Interviewer: How does a binder grip a surface of strands and loops where oily side chains lie among charges and exposed backbone? That is the problem posed by our target, the LytR/CpsA/Psr regulator C-terminal domain-containing protein from Candidatus Magasanikbacteria.

The target sequence is: MRQIVSVLFALALWDVSGCTHATGNVEQYAIVVDYSQSLSQMIDRSNCIVPWHRVTEQNFPLKGMKTREAAVVLFKVNEQASATELVEYLERHGLRPAKIEELLAVAENHPNVIEGAVTVSLGSVVQDGQNQASYPSLEWRGGSCILVIRPDKDWDAKSQFLAVVR

The starting binder, a nanobody, is: QVQLQESGGGLVQPGGSLRLSCAASGSISSLDFMGWYRQAPGKQREQVATIFIIGIINYADSVKGRFTISRDNAKNTVYLQMNSLKPEDTAVYYCNAFRYTEPGRPLDSWGQGTQVTVSS

This is the structural model for those sequences.
Amino acid sequence: MRQIVSVLFALALWDVSGCTHATGNVEQYAIVVDYSQSLSQMIDRSNCIVPWHRVTEQNFPLKGMKTREAAVVLFKVNEQASATELVEYLERHGLRPAKIEELLAVAENHPNVIEGAVTVSLGSVVQDGQNQASYPSLEWRGGSCILVIRPDKDWDAKSQFLAVVR
Amino acid sequence: QVQLQESGGGLVQPGGSLRLSCAASGSISSLDFMGWYRQAPGKQREQVATIFIIGIINYADSVKGRFTISRDNAKNTVYLQMNSLKPEDTAVYYCNAFRYTEPGRPLDSWGQGTQVTVSS
Repeated sequence: MRQIVSVLFALALWDVSGCTHATGNVEQYAIVVDYSQSLSQMIDRSNCIVPWHRVTEQNFPLKGMKTREAAVVLFKVNEQASATELVEYLERHGLRPAKIEELLAVAENHPNVIEGAVTVSLGSVVQDGQNQASYPSLEWRGGSCILVIRPDKDWDAKSQFLAVVR
Repeated sequence: QVQLQESGGGLVQPGGSLRLSCAASGSISSLDFMGWYRQAPGKQREQVATIFIIGIINYADSVKGRFTISRDNAKNTVYLQMNSLKPEDTAVYYCNAFRYTEPGRPLDSWGQGTQVTVSS
């Protein structure tokens, strides 16, 4: 049992990686996050449109108290990787998945890095209307940033994942 | 399901004008976004002009100042007024519309396209 899990873990994280992930000299982006803001204020500052009614403080409770600087990285993975596999990979490399706060701060501070991509934050989760775990994501549609949710494994060639450097 | 019908395409001389219309019909209660895209032979489809129900409008740089998008929300119809047309504007123009469903996923609809030809 344990040896089988260890082999699958290594294969799942490394040998199936057709992933393009950054190791070593990854470009980092500095963001400023005011964790005392409401979700509505963060959305306004991001200039992203929110068409879906479930992006609410009830579904994404924010509990921060102050402004912090953070460093974030963006990486791409194999479209078949699960959210669990991605989170485990990030944690092994000293990263955590970004939450909705950091996602919105990237849109505010570095809008050019989200253009043409689907940027996913695996650190915040909500159940969609079909009770599937889903993750806040920014997509560039119609010339504007749109905040949506995406269920696990709903990734495509434009998907990239936002992580915070610990 | 949403059906989109474009109209207003045609042949026009450089410097001329055309007005495109796109009417949405079917199971529509509201659409979050409508817009115009175009595809010239041998090129990728590109955004031309988009309008969100909340009033945000975006134009491609190549058409800014010459094209104007407008929307009649009651009719779920979008218009594209194209002025000062250039041969480079020759393309098939497609209407696109979408809304987000309850699971939070987009539901996109595309028209069949209308040809705009600007011949010198």

Designer: It has to cover the oily parts while giving the polar groups partners. Every structure and binding effect here is predicted by computation, not measured at the bench. Numbering is sequential, without an antibody scheme. Substitutions are always in the binder, and each design is compared with the baseline, the best so far.

Interviewer: Does Tyr100Leu, in CDR3, favour binding or disfavour it?

Designer: Neither, the prediction suggests, so the baseline stays. Tyr100 lies against target Pro51, Ile146 and Val148. Leucine keeps Pro51 and trades the others for target Trp52. Nearby CDR3 residues gain contacts while the framework and CDR2 lose some at target Gly143, so the changes may cancel.

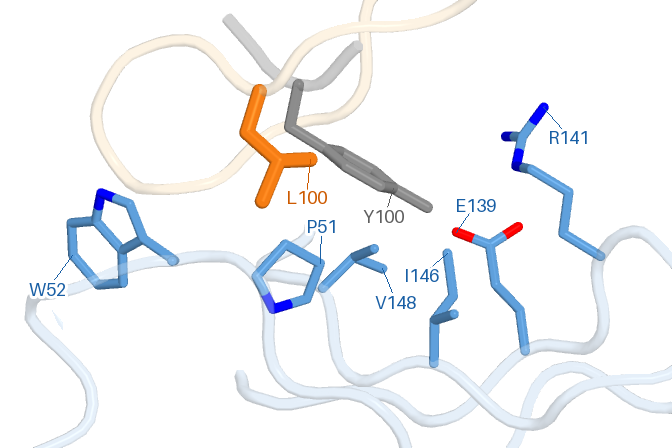
Tyr100Leu near target Pro51, Trp52, Ile146 and Val148, with the old side chain gray, the new one orange and target residues blue. In every panel, a dashed line is a polar contact in that particular model; the discussion ignores those that don't recur across predictions.

Interviewer: Does the Phe98Thr/Tyr100Glu design bind more tightly than the baseline?

Designer: No, far less tightly in the prediction, and it is dropped. No reliable pose emerges. These CDR3 rings covered target Arg141, Ile146, Pro51 and Val148, and a small polar residue and a carboxylate probably make a poor cover for that largely oily patch.

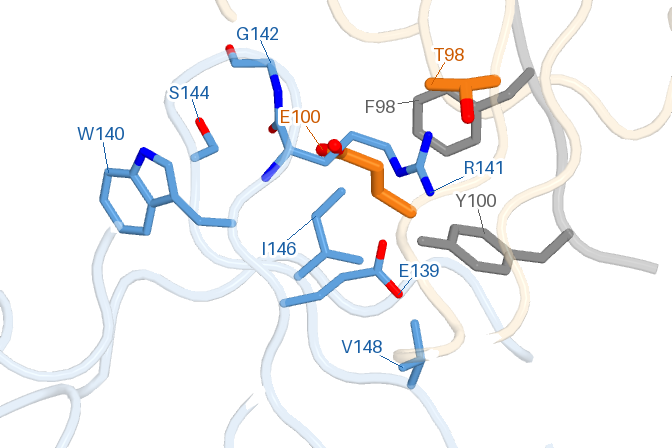
Phe98Thr/Tyr100Glu laid onto the earlier pose, near target Arg141, Ile146 and Val148.

Interviewer: Does Phe33Leu/Tyr100Trp reduce affinity?

Designer: No, it raises predicted affinity and becomes the baseline. In CDR1, residue 33 moves from target Gly142 to Arg141. Trp100 keeps target Pro51 and Ile146, reaches Arg141 and hydrogen bonds to Glu139. An indole offers both a broad face and a hydrogen bond donor, which may suit this mixed surface, though the credit belongs to the pair.

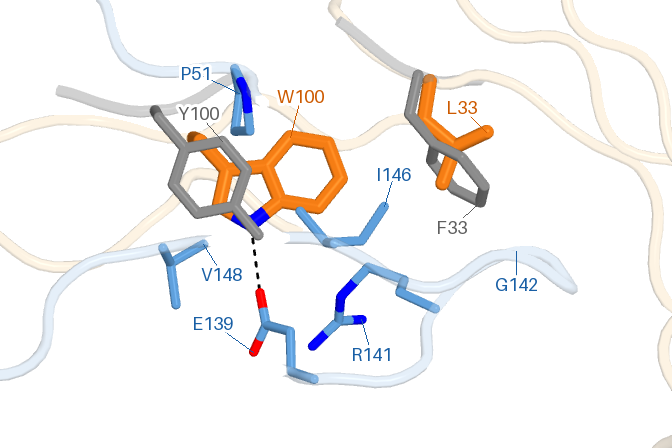
Phe33Leu/Tyr100Trp near target Pro51, Glu139, Arg141, Gly142 and Ile146.

Interviewer: Is binding worse or better with Phe52Asn/Phe98His?

Designer: Much worse, as modelled, so we leave it. Phe52, in CDR2, rested on target Ile49, Ser144 and Ile146, and Phe98 on Arg141. The design has no dependable pose, plausibly because these more polar replacements give up too much nonpolar contact.

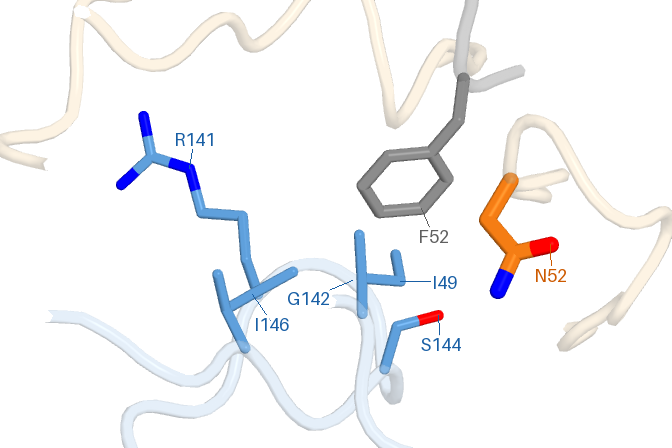
Phe52Asn near target Ile49, Ser144 and Ile146.

Interviewer: Does Ile56Arg, in CDR2, help or hinder binding?

Designer: It is predicted to help, and we carry it forward. Isoleucine touched only target Ile49. Arginine keeps that contact and adds hydrogen bonds to the side chain and backbone of target Asn47. Its long stem seems to do the isoleucine's job while its tip reaches polar partners.

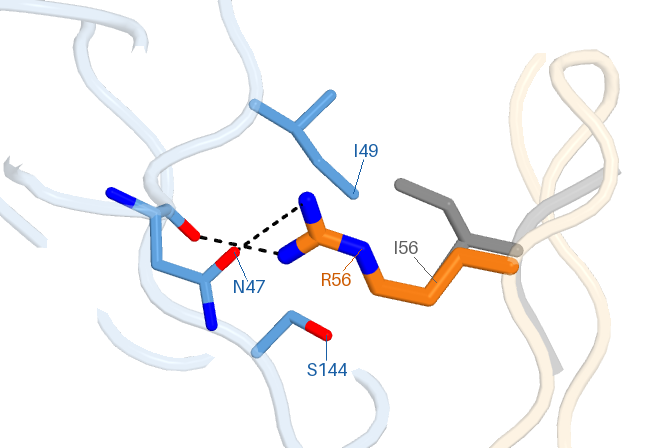
Ile56Arg near target Asn47, Ile49 and Ser144.

Interviewer: Does Phe98Leu/Glu102Tyr bind more tightly than this baseline?

Designer: No, about as tightly by prediction, so it is not adopted. Leu98 still meets target Arg141. Further along CDR3, Tyr102 gives up the glutamate's salt bridge with target Arg54, keeps Trp52 and spreads over Val126, Asp128 and Ile149. The lost bridge, and binder Arg105 now nearing the like charge of target Arg150, may offset that wider contact.

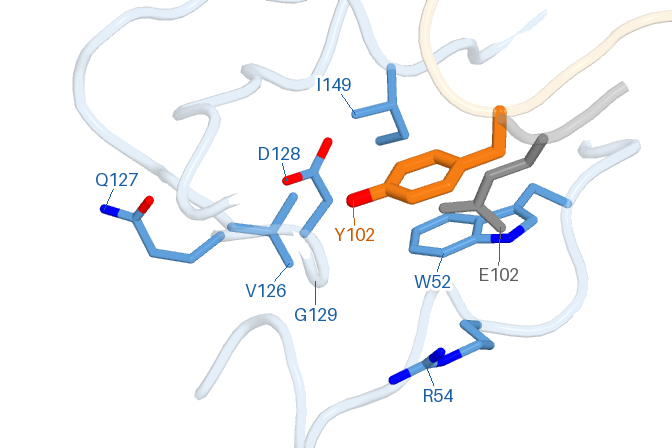
Glu102Tyr near target Trp52, Arg54, Val126, Asp128 and Ile149.

Interviewer: Does Asn58Gln/Phe98Trp cost affinity?

Designer: Yes, predicted affinity falls sharply, and the baseline stands. Asn58, in CDR2, hydrogen bonds to target Ser144 and the Gly142 backbone, and touches Gly143. The longer glutamine keeps only Ser144. Trp98 adds target Ile146, but binder Gln47 loses its bond to Gly142 and Trp100 its bond to Glu139. The extra bulk may disturb a close fit around the target's glycine loop.

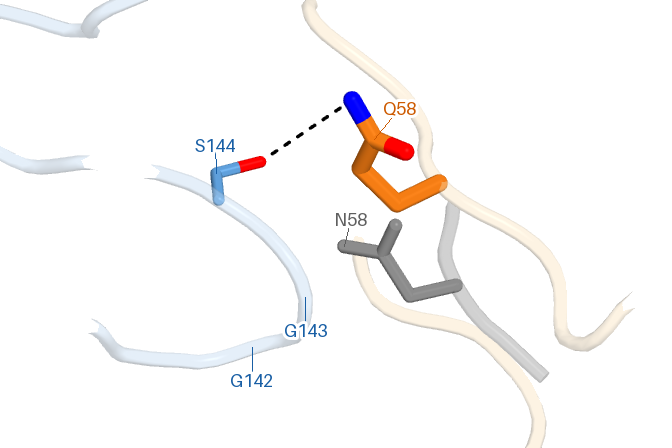
Asn58Gln near target Gly142, Gly143 and Ser144.

Interviewer: Is binding worse or better with Phe98Val/Trp100Tyr?

Designer: Neither; it is computed to be about unchanged, and we keep the baseline. Val98 still touches target Arg141. Like the tryptophan, Tyr100 covers target Pro51, Ile146 and Val148 and bonds to Glu139, and it hydrogen bonds to Arg141 too. Apparently either ring can serve here, and position 98 need not be aromatic.

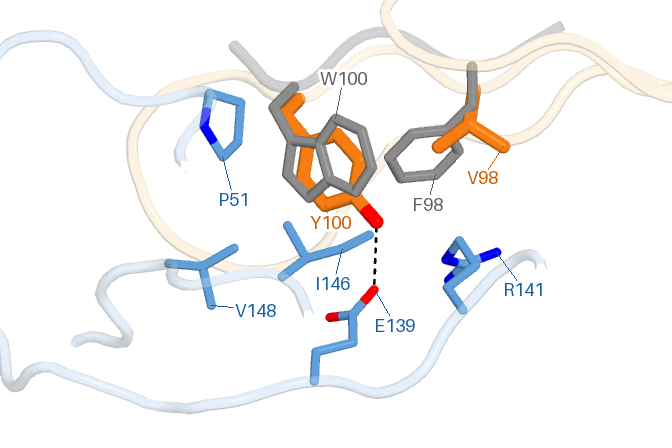
Phe98Val/Trp100Tyr near target Pro51, Glu139, Arg141, Ile146 and Val148.

Interviewer: Does Leu33Ile/Phe98Arg favour binding or disfavour it?

Designer: The prediction strongly disfavours it, and it is discarded without a credible pose. Both original residues lean on target Arg141. Another arginine there could repel it, although isoleucine's branching might also fit poorly.

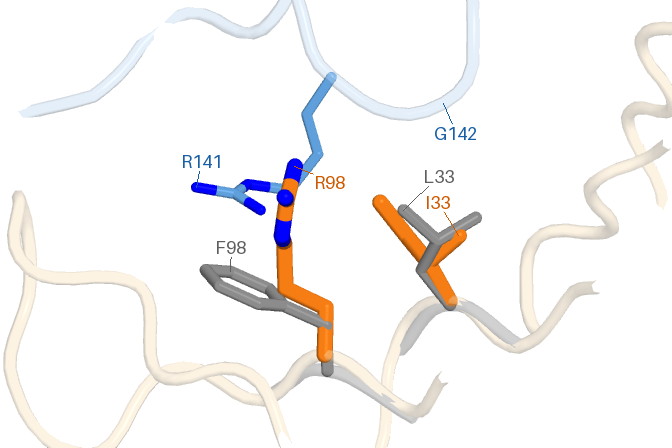
Leu33Ile/Phe98Arg laid onto the earlier pose, near target Arg141 and Gly142.

Interviewer: Does Leu33Met/Arg56Val bind more tightly than the baseline?

Designer: No, less tightly in the model, so it is set aside. Met33 keeps target Arg141 and adds Gly142. Val56 retains target Ile49 but cannot hydrogen bond to Asn47. That loss is the likelier cause, since gaining those bonds accompanied the improvement with Ile56Arg.

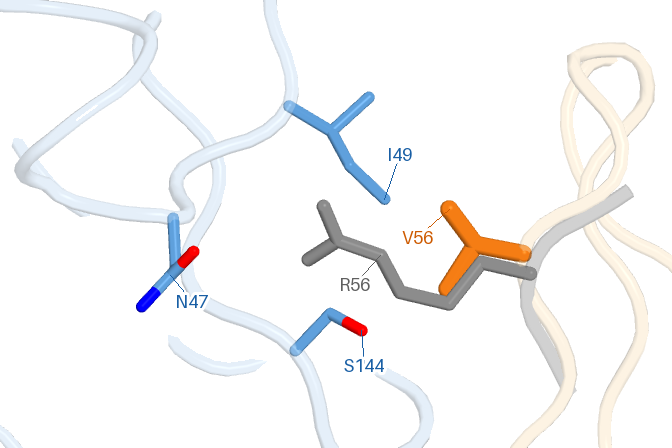
Arg56Val near target Asn47, Ile49 and Ser144.

Interviewer: Does Ile54Pro/Arg56Leu reduce affinity?

Designer: Yes, greatly, according to the prediction, and it goes no further. Both CDR2 residues touched target Ile49, and now no pose is trustworthy. Leucine cannot supply the bonds to target Asn47, but designs with isoleucine or valine there still docked, so I suspect proline also distorts the loop.

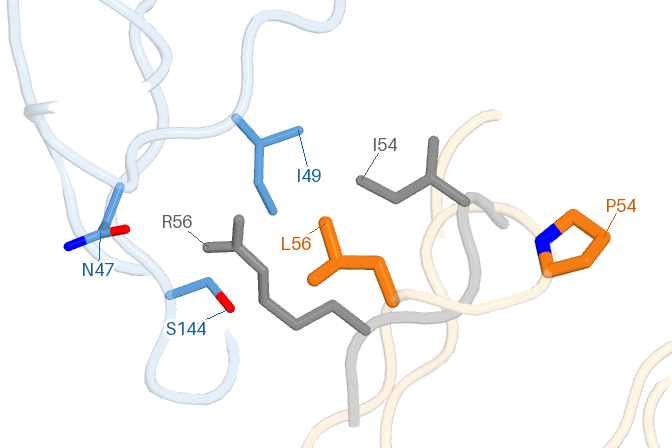
Ile54Pro/Arg56Leu near target Asn47, Ile49 and Ser144.

Interviewer: Is binding worse or better with Leu33Phe/Ile54Val?

Designer: Worse, as predicted, so the baseline holds. Phe33 touches target Arg141 and now Gly142, while Val54 still reaches target Ile49. The contacts do not explain the decline, and either substitution could be responsible.

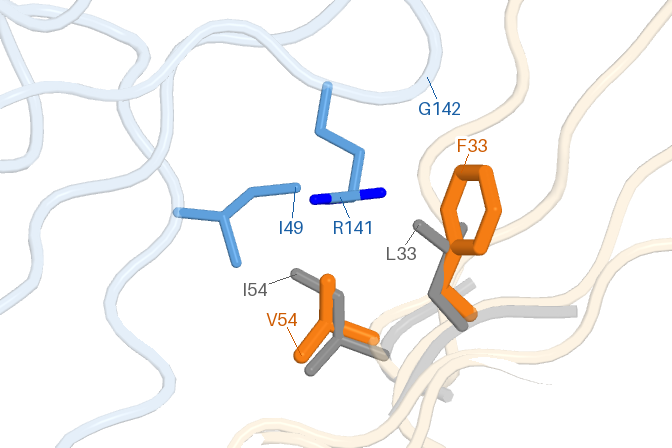
Leu33Phe/Ile54Val near target Ile49, Arg141 and Gly142.

Interviewer: Does Phe52Gln/Gly104Thr work for binding or against it?

Designer: Heavily against it, in the prediction, and it is not kept. No convincing pose remains. Glutamine removes the ring that spanned target Ile49, Gly142, Ser144 and Ile146, a likely cause. Gly104 had no lasting target contact, but replacing it could restrict the shape of CDR3.

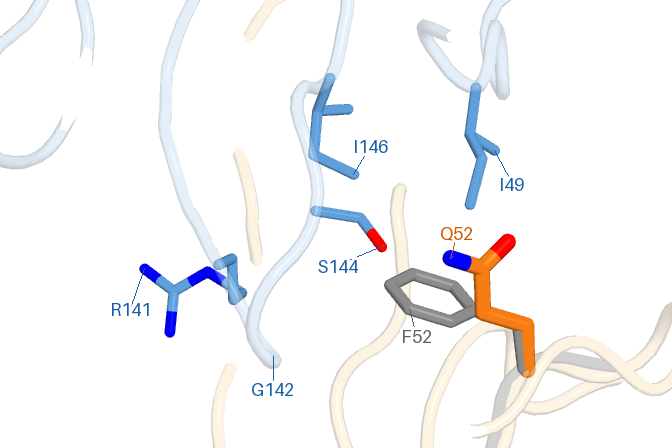
Phe52Gln laid onto the earlier pose, near target Ile49, Gly142, Ser144 and Ile146.

Interviewer: Does Asp32Leu/Glu102Tyr bind more tightly than the baseline?

Designer: Yes, it is expected to bind more tightly, and it becomes the baseline. Asp32, in CDR1, had no stable target contact, whereas leucine settles against target Pro51. Tyr102 again exchanges the Arg54 salt bridge for target Val126, Asp128 and Ile149, keeping Trp52. The pose shifts: binder Arg56 gains a bond to target Ser144, while Trp100 leaves Glu139, Arg141 and Ile146. Tyr102 brought no net gain alongside Leu98, so Leu32 may matter, but it is not tested alone.

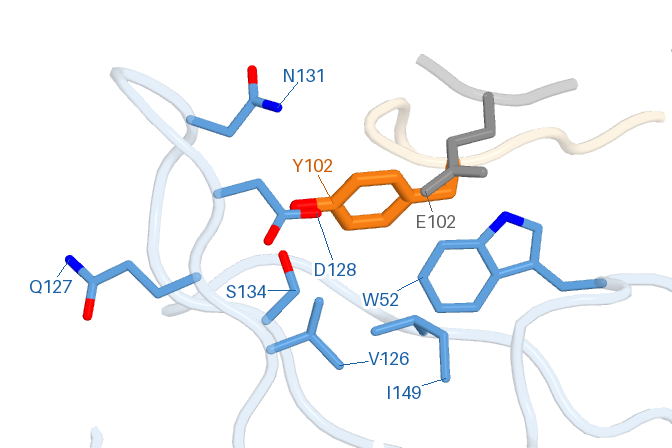
Glu102Tyr near target Trp52, Val126, Asp128 and Ile149.

Interviewer: Does Arg56Glu/Gly104Glu lower affinity?

Designer: Yes, modelled affinity drops, and we pass over it. Glu56 keeps the bond to target Ser144 but loses Asn47 and Ile49, and binder Leu33 loses target Arg141. Glu104, like the glycine, only grazes target Ile149 and Pro151. Position 56 looks the likelier cause, as glutamate lacks arginine's reach and donor groups.

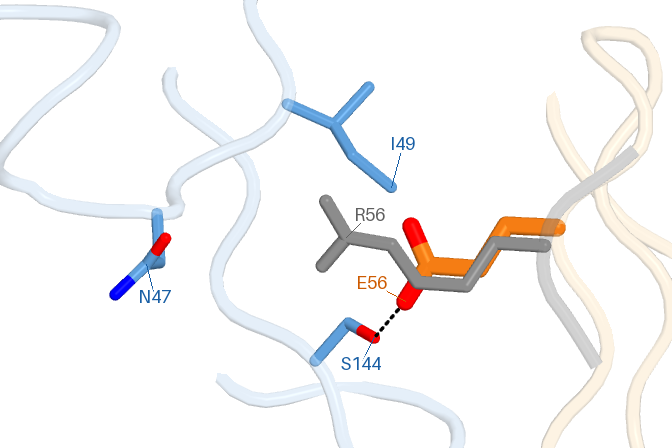
Arg56Glu near target Asn47, Ile49 and Ser144.

Interviewer: Is binding worse or better with Leu33Pro/Phe98Met?

Designer: Far worse, by prediction, and it is rejected. Leu33 met target Arg141, and Phe98 met Glu139, Arg141 and Ile146. The binder now sits differently, with Pro33 at target Val26 and Met98 at Phe75, Tyr89 and His93. Since designs with leucine or valine at 98 held up, proline disrupting the binder's backbone seems the better explanation.

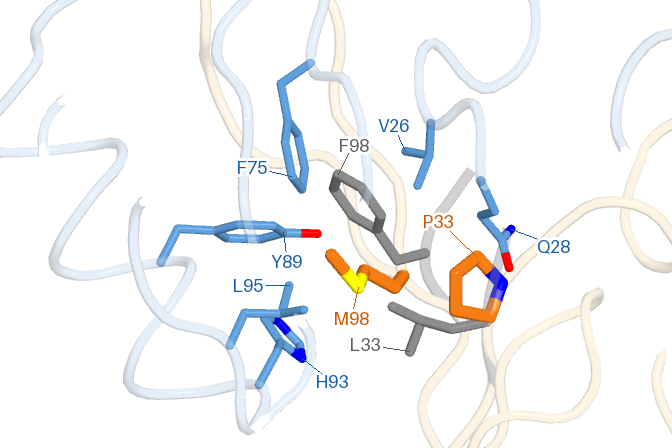
Leu33Pro/Phe98Met with the old binder laid onto the new pose, near target Val26, Phe75, Tyr89 and His93.

Interviewer: Does Phe52Lys/Ile54Val favour binding or disfavour it?

Designer: It is predicted to disfavour it severely, so the baseline remains. Both positions touched target Ile49, with Phe52 also covering Gly142, Ser144 and Ile146, and the design finds no reliable pose. An earlier design with Val54 still docked, which points toward the charged lysine replacing a ring on oily ground.

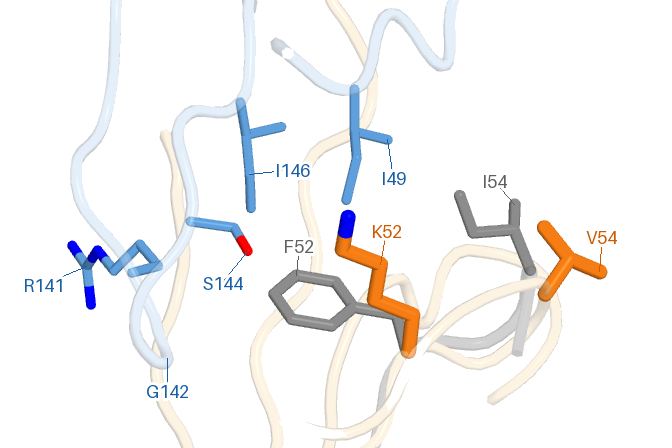
Phe52Lys/Ile54Val laid onto the earlier pose, near target Ile49, Gly142, Ser144 and Ile146.

Interviewer: Which design is best overall?

Designer: The one carrying Asp32Leu/Phe33Leu/Ile56Arg/Tyr100Trp/Glu102Tyr. It is predicted to bind far better than the start, with a confidently modelled interface.

Its sequence is: QVQLQESGGGLVQPGGSLRLSCAASGSISSLLLMGWYRQAPGKQREQVATIFIIGRINYADSVKGRFTISRDNAKNTVYLQMNSLKPEDTAVYYCNAFRWTYPGRPLDSWGQGTQVTVSS

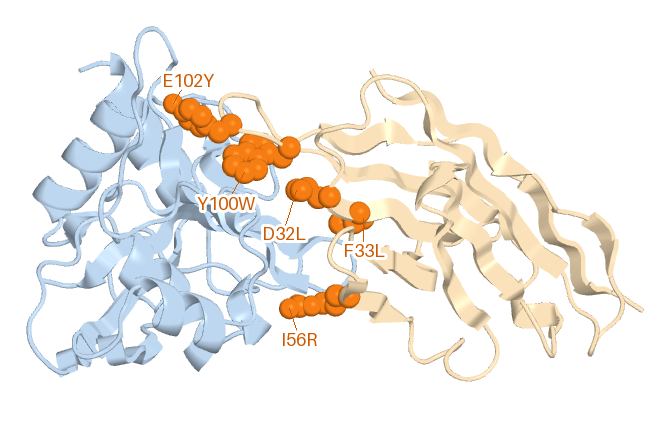
The whole final complex, with the target pale blue, the binder pale orange and side chains that differ from the start as orange spheres.

Interviewer: So what does this target want from a binder?

Designer: The predictions favour nonpolar cover bordered by hydrogen bonds. In CDR2, that means Phe52 over target Ile49 and Ile146, Ile54 beside it, and Arg56 reaching target Asn47, the only gain traced to a single substitution. Binder Gln47, Thr50 and Asn58 bond to the backbone of the target's glycine loop.

In CDR1, they favour leucines at 32 and 33, against target Pro51 and Arg141. In CDR3, they favour a moderately sized nonpolar residue at 98, tryptophan or tyrosine at 100 near target Pro51 and Val148, and, together with Leu32, tyrosine at 102 beside target Trp52. Binder Arg105 and Asp108 form salt bridges with target Asp154 and Arg141.

They argue against polar or charged residues at 52 and 98, proline at 33 or 54, losing Arg56, and enlarging 58 and 98 together. Those warnings come from paired substitutions, so the blame on any single position remains an inference.